The target is UPF0301 protein F8C82_04375 from Flavobacteriia, and the binder is a small protein of 69 residues. The site poses a mixed chemical problem. Much of it is hydrophobic, with leucine, valine, isoleucine and proline side chains beside a few aromatic rings. Threaded through it are polar side chains and stretches of exposed backbone that can hydrogen-bond. A binder has to cover the greasy parts without leaving the polar ones unsatisfied.

Every structure and every verdict on binding here is computed from a modeled interface; none has been measured.

Target sequence: MEIPTTGKLLIAEPFLGDPNFDRSVILITDHGEDGTVGYVLNRPLDLKVDSVIPDFPAFDAPLYNGGPVEQSNLYFLHKRPDLFEDCIKIDENLCWGGDFERLKEVVELGLLLPSDIRFFLGYSGWGKGQLQAELSEKSWRILPLDTIRLFDESPENFWKAAINQLGGDYQLWANAPSDPLLN

Starting binder sequence: MPAYMNFVLFEADEKTYLINTGQPNKFLIWVQTEDGVFDLTVEGVSEEDFEDSEETGEYAVEKYKEAIQ

Predicted structure:
């Protein structure tokens, strides 16, 4: 049995039936008795952080739809704990958050590259027992973080790559169209 | 632990609207469409003029429709 923990990926089963999460890949950033928080990694918006925040330094980084919860809020994941004193470590080379004024400073100084960071509007949340119930209903598969290359690879292929790693019948489902209108 | 808290993300008519409500006396609005992103600024408005994010989003939809007509 696969067990959800911080730093693991939730991979949407084919034909999940929820448009918010169809073919999604979610990184778990917090998991405990009271619930789970994660970010959808593969839902880019056609918007840049430096366009939507007027005092943000020039920085060619897209925004992502992280999930339906608190979409008024901007969150970020990054691989530069050396630049931030107050971020939460998710994995050896992956951190969650940091001081926003410090973020602007390191961007302005050229110390942080767009390839070091991912920005999200909102997050995905599960209440007490909810994720376990969904796992029992076989809505998700759990895979290690290194199943994908979060900062080095195009996110539109994350779900297909993860599903293909599972093999067997999953490979048949991975090659099916994700949207009937795009056949 | 949000980094920035002044957005409304709203979906309507198969389009995604992002509104920055944090500027004094104006909204900055981006509308993600099939043909690209349309942006506009609406002067004379503040987040306190609206009951909630749904009302704010509906306002942005109306302003977008006015702008493209």
């Amino acid at each position: 049995m696969e067990i959800p923990t911080t730093g693991k990926l939730l991979i949407a089963e084919p034909f999940l039936g929820d448009p918010n999460f169809d073919r999604s890949v979610i990184l778990i950033t917090d998991h405990g008795e009271d619930g789970t928080v994660g970010y959808v990694l593969n839902r880019p918006l056609d918007l840049k952080v430096d366009s939507v925040i007027p005092d943000f330094p020039a920085f060619d980084a897209p925004l992502y739809n992280g999930g339906p919860v608190e979409q008024s809020n901007l969150y970020f994941l990054h691989k530069r704990p050396d630049l931030f004193e107050d971020c939460i470590k998710i994995d050896e080379n992956l951190c969650w958050g940091g001081d926003f004024e410090r973020l602007k400073e390191v961007v302005e100084l050229g110390l942080l590259l767009p390839s070091d960071i991912r920005f999200f509007l909102g997050y995905s949340g599960w209440g007490k027992g909810q994720l376990q119930a969904e796992l029992s209903e076989k809505s998700w598969r759990i895979l290690p973080l290194d199943t994908i290359r979060l900062f080095d690879e195009s996110p539109e292929n994350f779900w297909k790559a993860a599903i293909n790693q599972l093999g067997g019948d999953y490979q048949l489902w991975a090659n099916a169209p994700s949207d009937p209108l795009l056949n | 632990m949000p980094a920035y808290m002044n957005f409304v993300l709203f979906e309507a008519d198969e389009k995604t609207y992002l509104i920055n409500t944090g500027q004094p006396n104006k909204f900055l609005i981006w509308v993600q469409t099939e043909d690209g992103v349309f942006d506009l600024t609406v002067e004379g408005v503040s987040e306190e003029d609206f009951e909630d994010s749904e009302e704010t989003g509906e306002y942005a939809v109306e302003k977008y429709k006015e702008a493209i007509q």

In the starting model, the binder's first strand and the loop before it run along the target's S72 and L74, pairing backbone to backbone. F7 sits among the target's V52, I53, S72 and L121. On strand 3, W30 covers the target's L47, S51 and V52, while Q32 lies close to the target's D46. Each step below changes one or two binder residues in the running best, the most favorable design so far.

## Step 1: Q32M

This mutation replaces Q32, on the binder's strand 3, with methionine. It is predicted to be beneficial, and the variant becomes the running best.

The glutamine side chain hydrogen-bonds to the backbone of the target's D46 and rests against that residue. Methionine gives up the hydrogen bond but touches the target's L45 and L47 as well as D46. The likely reason for the gain is that a hydrophobic side chain suits the two leucines better than a polar one does.

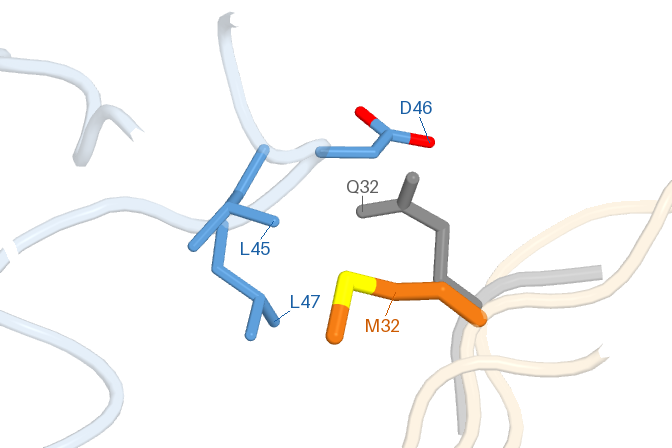
Q32M in close-up, with the old side chain in gray, the new one in orange and the target's L45, D46 and L47 in blue. These views use one predicted model apiece and draw its polar contacts as dashes; only those that persist from model to model count as bonds in the text.

## Step 2: M1Q

Here M1, in the loop at the start of the binder, becomes glutamine. The calculation calls the change neutral, so M1 stays and the running best is unchanged.

M1 lies against the target's I88 and W96. Q1 leaves both and makes only slight contact with the target's Y75, while the neighboring M5 loses its contact with the target's N73. Since predicted affinity hardly moves, those contacts probably contribute little in this version of the design.

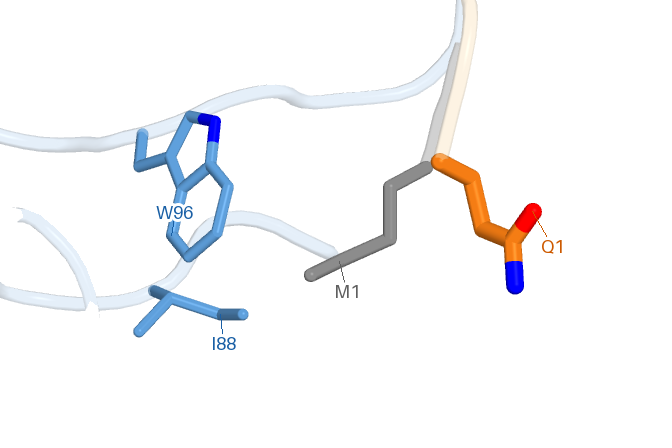
M1Q in close-up, with the target's I88 and W96.

## Step 3: Y4L and F7Y

Two mutations arrive together: Y4L in the first loop and F7Y on strand 1. Together they are predicted to destabilize the complex, and neither is kept.

Y4 touches the target's I53, L74 and F100 and pairs with L74 through its backbone. L4 loses all of this, grazing only the target's S72 and N73. At position 7, the tyrosine side chain gains a hydrogen bond to the backbone of the target's V52, but it loses contact with I53 and S72, along with the backbone pairing to S72. The disturbance spreads: A3 leaves the target's F76, M5 leaves N73, and N20 loses its side-chain hydrogen bond to the backbone of V52. One new hydrogen bond probably cannot offset so much lost contact, though the pair doesn't show which mutation does more harm.

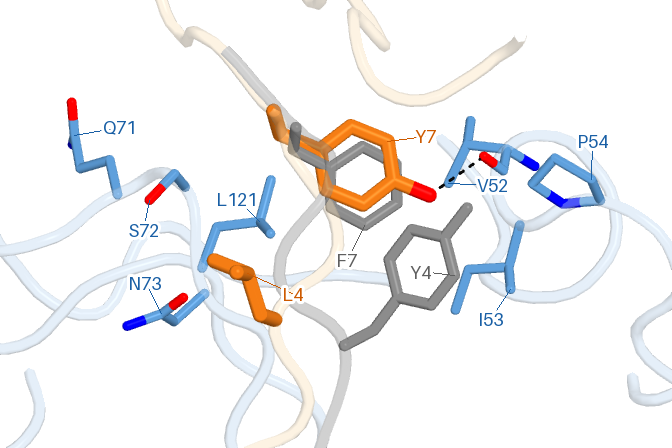
Y4L and F7Y in close-up, with the target's V52, I53, P54, Q71, S72, N73 and L121.

## Step 4: F7Q

Position 7 changes alone this time, from phenylalanine to glutamine. Predicted affinity falls sharply, and F7 remains in the running best.

F7 is surrounded by the target's V52, I53, S72 and L121, and its backbone pairs with S72. With Q7 the model no longer settles on a reliable placement, so there are no new contacts to interpret. The likely problem is polarity: glutamine puts an amide where a hydrophobic ring had been covering mostly hydrophobic neighbors.

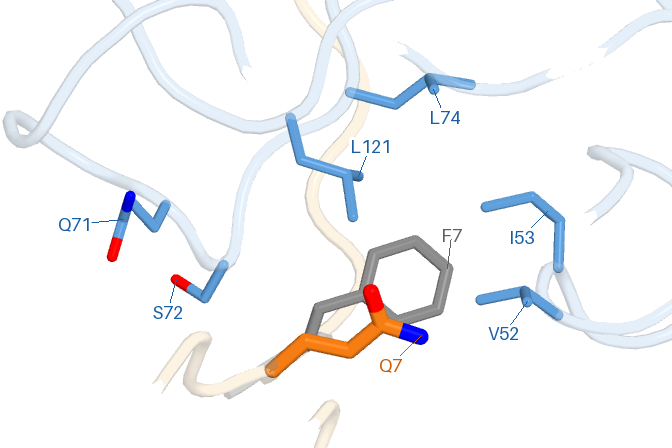
F7Q in close-up, with the target's V52, I53, Q71, S72, L74 and L121.

## Step 5: M1G and F7Y

F7Y returns, now alongside M1G in the first loop. The combination is strongly disfavored by the calculation, and the running best stands.

G1 gives up the target's I88 and W96 for a faint touch on G98. Y7 keeps its backbone pairing with the target's S72 and again hydrogen-bonds through its side chain to the backbone of V52, but of the side chains F7 had covered, it still rests only on I53. M5 picks up a contact with I53, while Y4 loses both I53 and its backbone pairing with L74, and A3 loses F76. The added hydroxyl may be a poor match for this hydrophobic spot, but F7Y has only been tried with a partner, so its own share of the loss remains unknown.

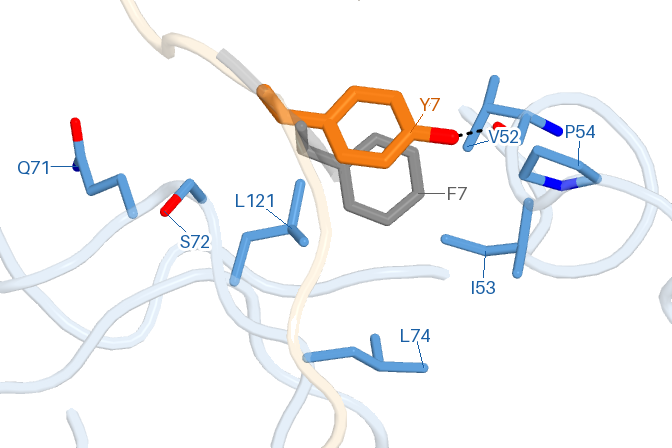
F7Y in close-up, with the target's V52, I53, P54, Q71, S72, L74 and L121.

## Step 6: A3F and L9Y

This step places two aromatic residues, A3F in the first loop and L9Y on strand 1. The pair is predicted to stabilize the complex, and both mutations are carried forward in a new running best.

A3 pairs through its backbone with the target's L74 and touches L74, F76 and F100. F3 keeps the pairing and reaches a different set of neighbors: Y75, F76, W96, G97 and G98. L9 rests on the target's Q71 and L121; Y9 keeps both, adds S72, and forms a backbone hydrogen bond to S72. There is a cost, as M1 loses I88 and W96 and M5 loses N73. The larger aromatic side chains probably cover more of the target, but the two mutations can't be credited separately.

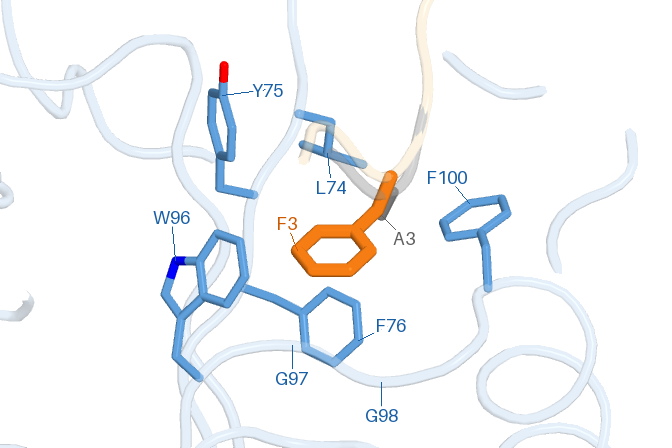
A3F in close-up, with the target's L74, Y75, F76, W96, G97, G98 and F100.

## Step 7: F3I and L18I

Isoleucine now goes in at two places, F3I in the first loop and L18I on strand 2. Predicted affinity drops by a large margin, so F3 and L18 both stay.

I3 still pairs with the backbone of the target's L74 and touches F76 and F100, but it loses Y75, W96, G97 and G98. I18 holds on to the target's L47 and L121 and loses V52. Y9, itself unchanged, loses its backbone hydrogen bond to S72 and its contact with L121. The smaller, non-aromatic side chain at position 3 may cover this aromatic region less well, but L18I could be responsible for part of the damage.

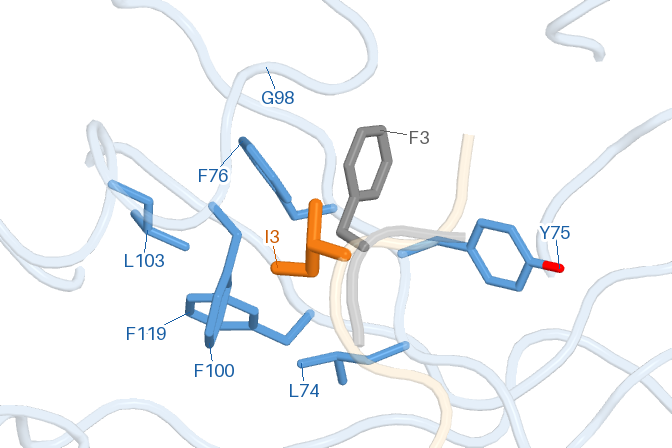
F3I in close-up, with the target's L74, Y75, F76, G98, F100, L103 and F119.

## Step 8: Q23N and W30F

Q23N shortens a loop side chain, and W30F exchanges one aromatic residue for another on strand 3. The calculation favors the pair, which is carried forward as the running best.

The contacts don't explain why. Q23 rests on the target's P54, and N23 only just reaches it. F30 meets the same target residues as W30 did: L47, S51 and V52. F3 even gives up W96, G97 and G98. What can be said is that a smaller aromatic ring is enough to hold the contacts at position 30; the source of the gain, and how the two mutations share it, stay open.

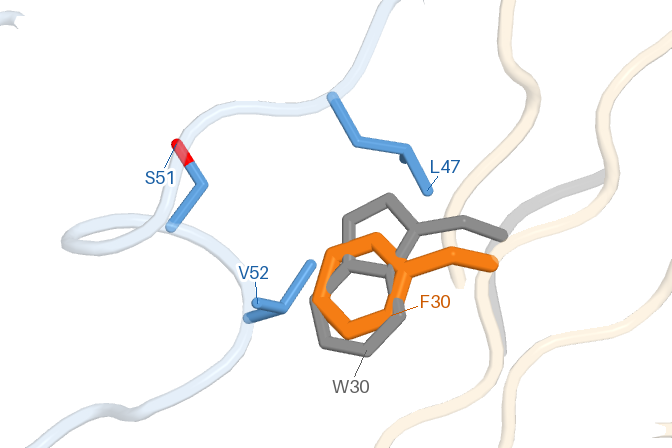
W30F in close-up, with the target's L47, S51 and V52.

## Step 9: M5S and D49E

M5S falls in the first loop, and D49E lies in a loop far along the chain. Together they are predicted to be strongly deleterious, and the running best keeps M5 and D49.

M5 makes only light contact with the target's S72 and N73, and D49 has no lasting contact with the target at all. The variant's placement is too uncertain to read contacts from. D49E preserves the negative charge, while M5S swaps a hydrophobic side chain for a small polar one, but neither fact accounts for so large a fall. The contacts leave this result unexplained.

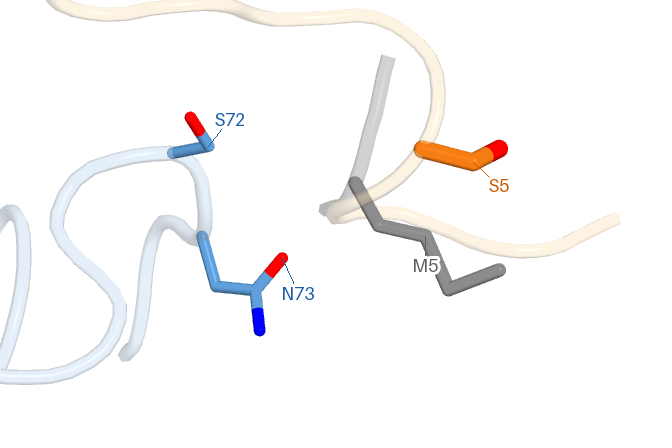
M5S laid onto the earlier design's pose, with the target's S72 and N73.

## Step 10: F30M

Only position 30 changes, from phenylalanine to methionine. The mutation is predicted to destabilize the complex severely, and F30 is retained.

F30 covers the target's L47, S51 and V52. Once methionine replaces it, the model gives no dependable arrangement of the complex. Methionine is hydrophobic too, so greasiness alone doesn't seem to be enough here; the missing aromatic ring is the likelier reason. Position 32, on the same strand, accepts methionine, which shows how local these preferences are.

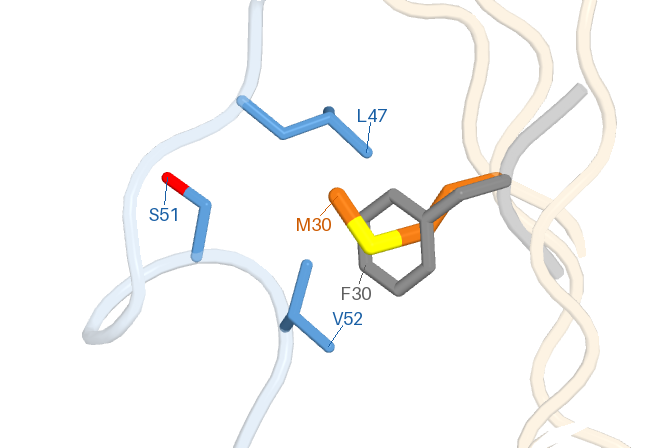
F30M in close-up, with the target's L47, S51 and V52.

## Step 11: Y9P and G36D

Y9P puts proline into strand 1, and G36D adds an acidic side chain in a loop. Predicted affinity falls steeply for the pair, and both positions keep their earlier residues.

Y9 hydrogen-bonds with the target's Q71, touches Q71, S72 and L121, and forms a backbone hydrogen bond to S72. G36 only brushes the target's D46. The variant has no trustworthy placement. An aspartate near D46 would bring two negative charges together, which may hurt, but the loss of Y9 could matter as much or more.

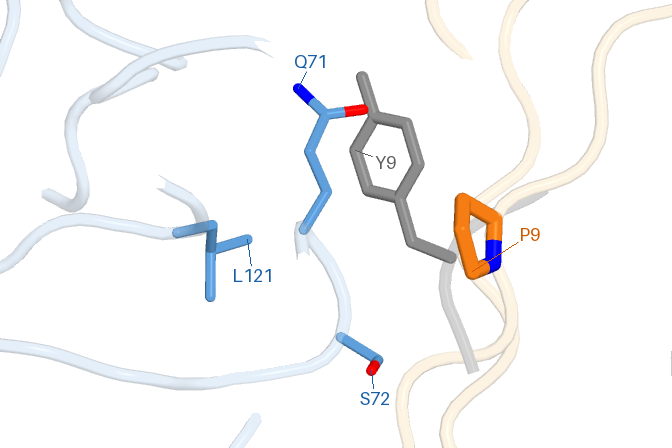
Y9P in close-up, with the target's Q71, S72 and L121.

## Step 12: P2R and Y4N

Both mutations are in the first loop, P2R and Y4N. The calculation disfavors them heavily, leaving the running best as it was.

P2 rests on the target's W96. Y4 touches the target's I53, L74 and F100 and pairs with L74 through its backbone. The model can't place the altered loop with any confidence. Asparagine is small and polar, so it probably can't replace the cover that tyrosine gives those hydrophobic residues, though the new positive charge at position 2 may also contribute.

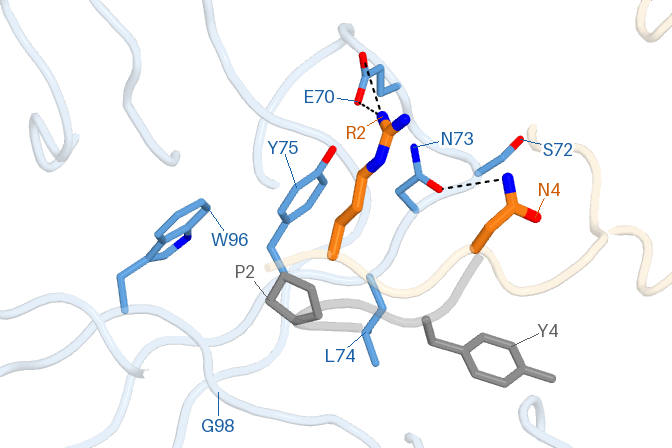
P2R and Y4N in close-up, with the target's E70, S72, N73, L74, Y75, W96 and G98.

## Step 13: F30I

Position 30 is changed alone again, this time to isoleucine. The result is predicted to be highly deleterious, and phenylalanine stays.

What is at stake is the cover F30 gives the target's L47, S51 and V52; with I30, the model finds no clear way to seat the binder. Isoleucine is hydrophobic but not aromatic, so the outcome again suggests that this position needs a ring.

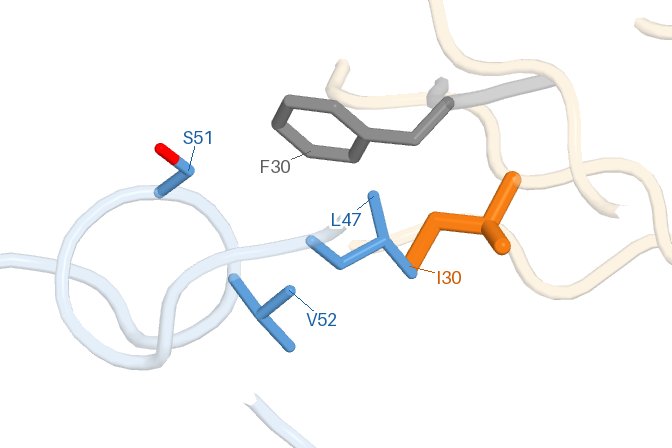
F30I in close-up, with the target's L47, S51 and V52.

## Step 14: Y9L and F30W

These two mutations, Y9L and F30W, restore the residues that the starting design had at positions 9 and 30. In the present design the pair is predicted to be strongly destabilizing, and neither is adopted.

L9 loses the hydrogen bond with the target's Q71 and all contact with S72 and L121; it keeps Q71 and shifts toward L45 and N65. W30 stays on L47 and V52 but loses S51. Elsewhere, M1 gains G97, Y4 gains S72 and M5 gains I53, while F3 loses Y75 and Y4 loses both I53 and its backbone pairing with L74. Leucine has no hydroxyl with which to replace tyrosine's polar contacts, a plausible part of the loss, but the effect of F30W can't be separated out.

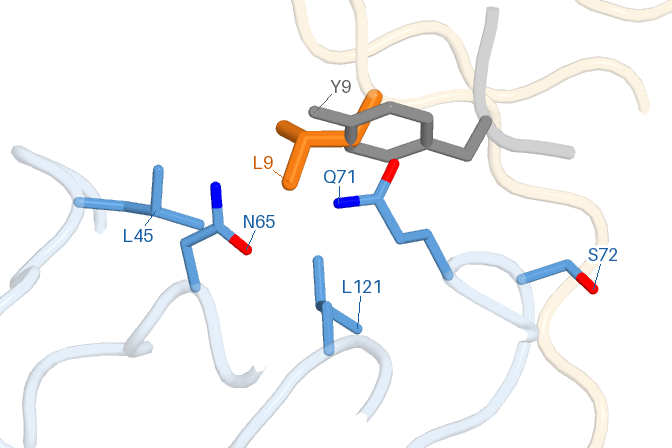
Y9L in close-up, with the target's L45, N65, Q71, S72 and L121.

## Step 15: F7M and V37R

F7M alters strand 1, and V37R puts a positive charge on strand 4. Together they bring a large predicted loss, and the running best holds.

F7 now touches the target's L74 as well as V52, I53, S72 and L121, and V37 rests on D46 and L47. No reliable contacts can be read for either new residue. Arginine might have been expected to suit the negative charge of D46, but any such benefit doesn't rescue the pair. Losing the ring at position 7 is a reasonable suspect, not an isolated cause.

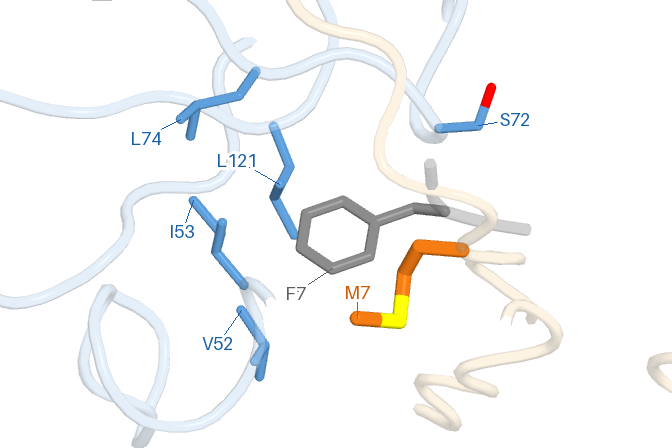
F7M in close-up, with the target's V52, I53, S72, L74 and L121.

## Step 16: F7W and V8A

Neighbors on strand 1 change together, F7W to a larger aromatic residue and V8A to a smaller hydrophobic one. The pair is predicted to be severely deleterious, so F7 and V8 remain.

V8 has only a light contact with the target's S72, whereas F7 is surrounded by V52, I53, S72, L74 and L121. The modeled placement is again unreliable. Tryptophan may simply be too large for the space phenylalanine fills, although V8A leaves that unproven.

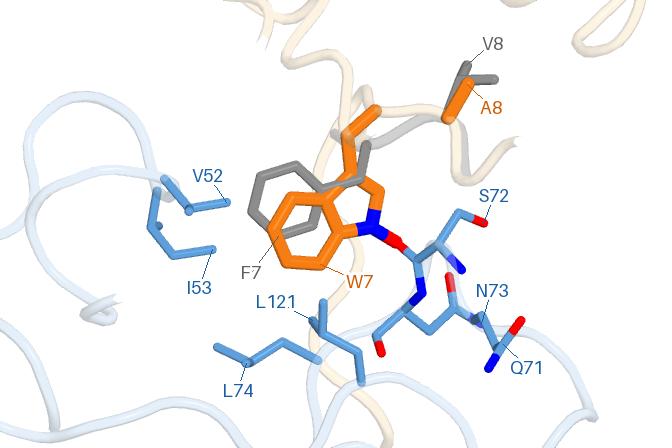
F7W and V8A in close-up, with the target's V52, I53, Q71, S72, N73, L74 and L121.

## Step 17: M1I and F7V

M1I changes the first residue, and F7V trims the side chain on strand 1. Predicted affinity falls far below that of the running best, which is kept.

In the running best, M1 forms a backbone hydrogen bond to the target's D99 and pairs backbone to backbone with F100. F7 holds its hydrophobic spot as before. The variant yields no firm binding arrangement. Valine is hydrophobic but much smaller than phenylalanine, so it probably leaves part of the spot uncovered; M1I may add to the loss.

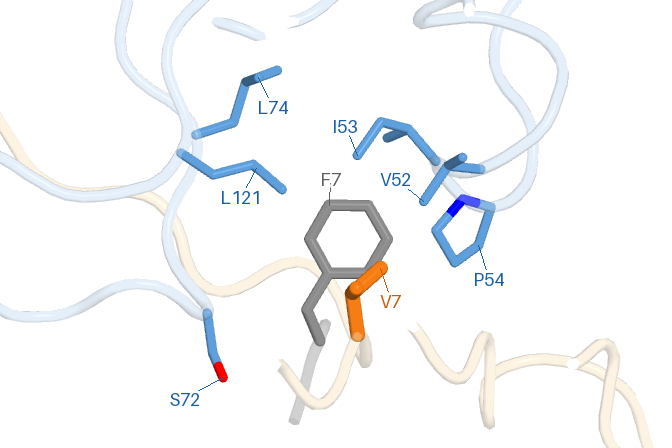
F7V in close-up, with the target's V52, I53, P54, S72, L74 and L121.

## Step 18: F30P

Proline replaces phenylalanine at position 30, with nothing else altered. The complex is predicted to be greatly destabilized, and F30 stays.

The contacts in question are still those with the target's L47, S51 and V52, and the model can't say where P30 would sit. Proline is smaller than phenylalanine and has no aromatic ring, which fits the results for methionine and isoleucine at this position.

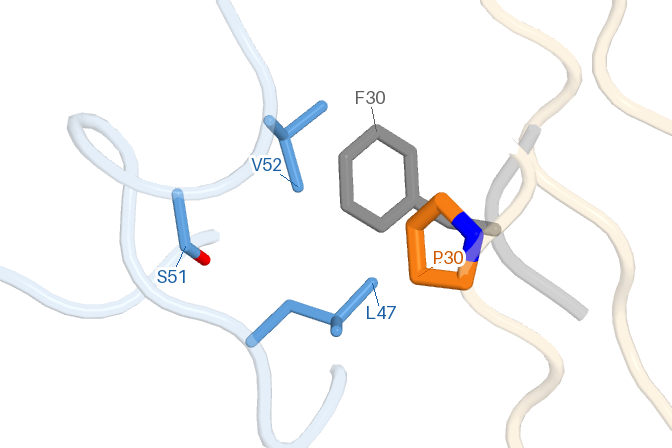
F30P in close-up, with the target's L47, S51 and V52.

## The overall best

The best design is the one reached at step 8. It carries Q32M, A3F, L9Y, Q23N and W30F, and its predicted affinity is far better than that of the starting design.

Final binder sequence: MPFYMNFVYFEADEKTYLINTGNPNKFLIFVMTEDGVFDLTVEGVSEEDFEDSEETGEYAVEKYKEAIQ

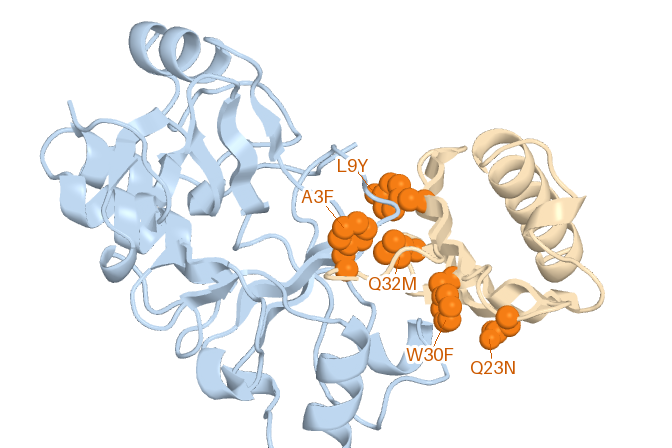
The whole final complex, with the target in pale blue, the binder in pale orange and the side chains that differ from the start as orange spheres.

## What this target wants from a binder

The predictions favor an aromatic, hydrophobic core. Position 30 gives the clearest lesson: phenylalanine covers the target's L47, S51 and V52, and methionine, isoleucine and proline each fail there on their own. Tryptophan served in the starting design, but its return came with Y9L, so its standing in the final design is unsettled.

Phenylalanine is also the residue to keep at position 7, against the target's V52, I53, S72, L74 and L121. Glutamine fails there alone. Tyrosine, methionine, tryptophan and valine all appear in losing pairs, which points the same way with less certainty.

Along the target's S72 to Y75, the predictions favor F3, Y4 and Y9, which combine aromatic cover with hydrogen bonds to the target. The evidence for these three comes only from paired mutations. Position 32 favors methionine beside L45 and L47, a gain seen in isolation. N20, never mutated, hydrogen-bonds through its side chain to the backbone of V52 and is sensibly left alone.

What to avoid, then, is a polar side chain at position 7 and a non-aromatic one at position 30. Be wary, too, of proline at position 9, asparagine at position 4 and added negative charge near D46, though each of these was tested only alongside another change.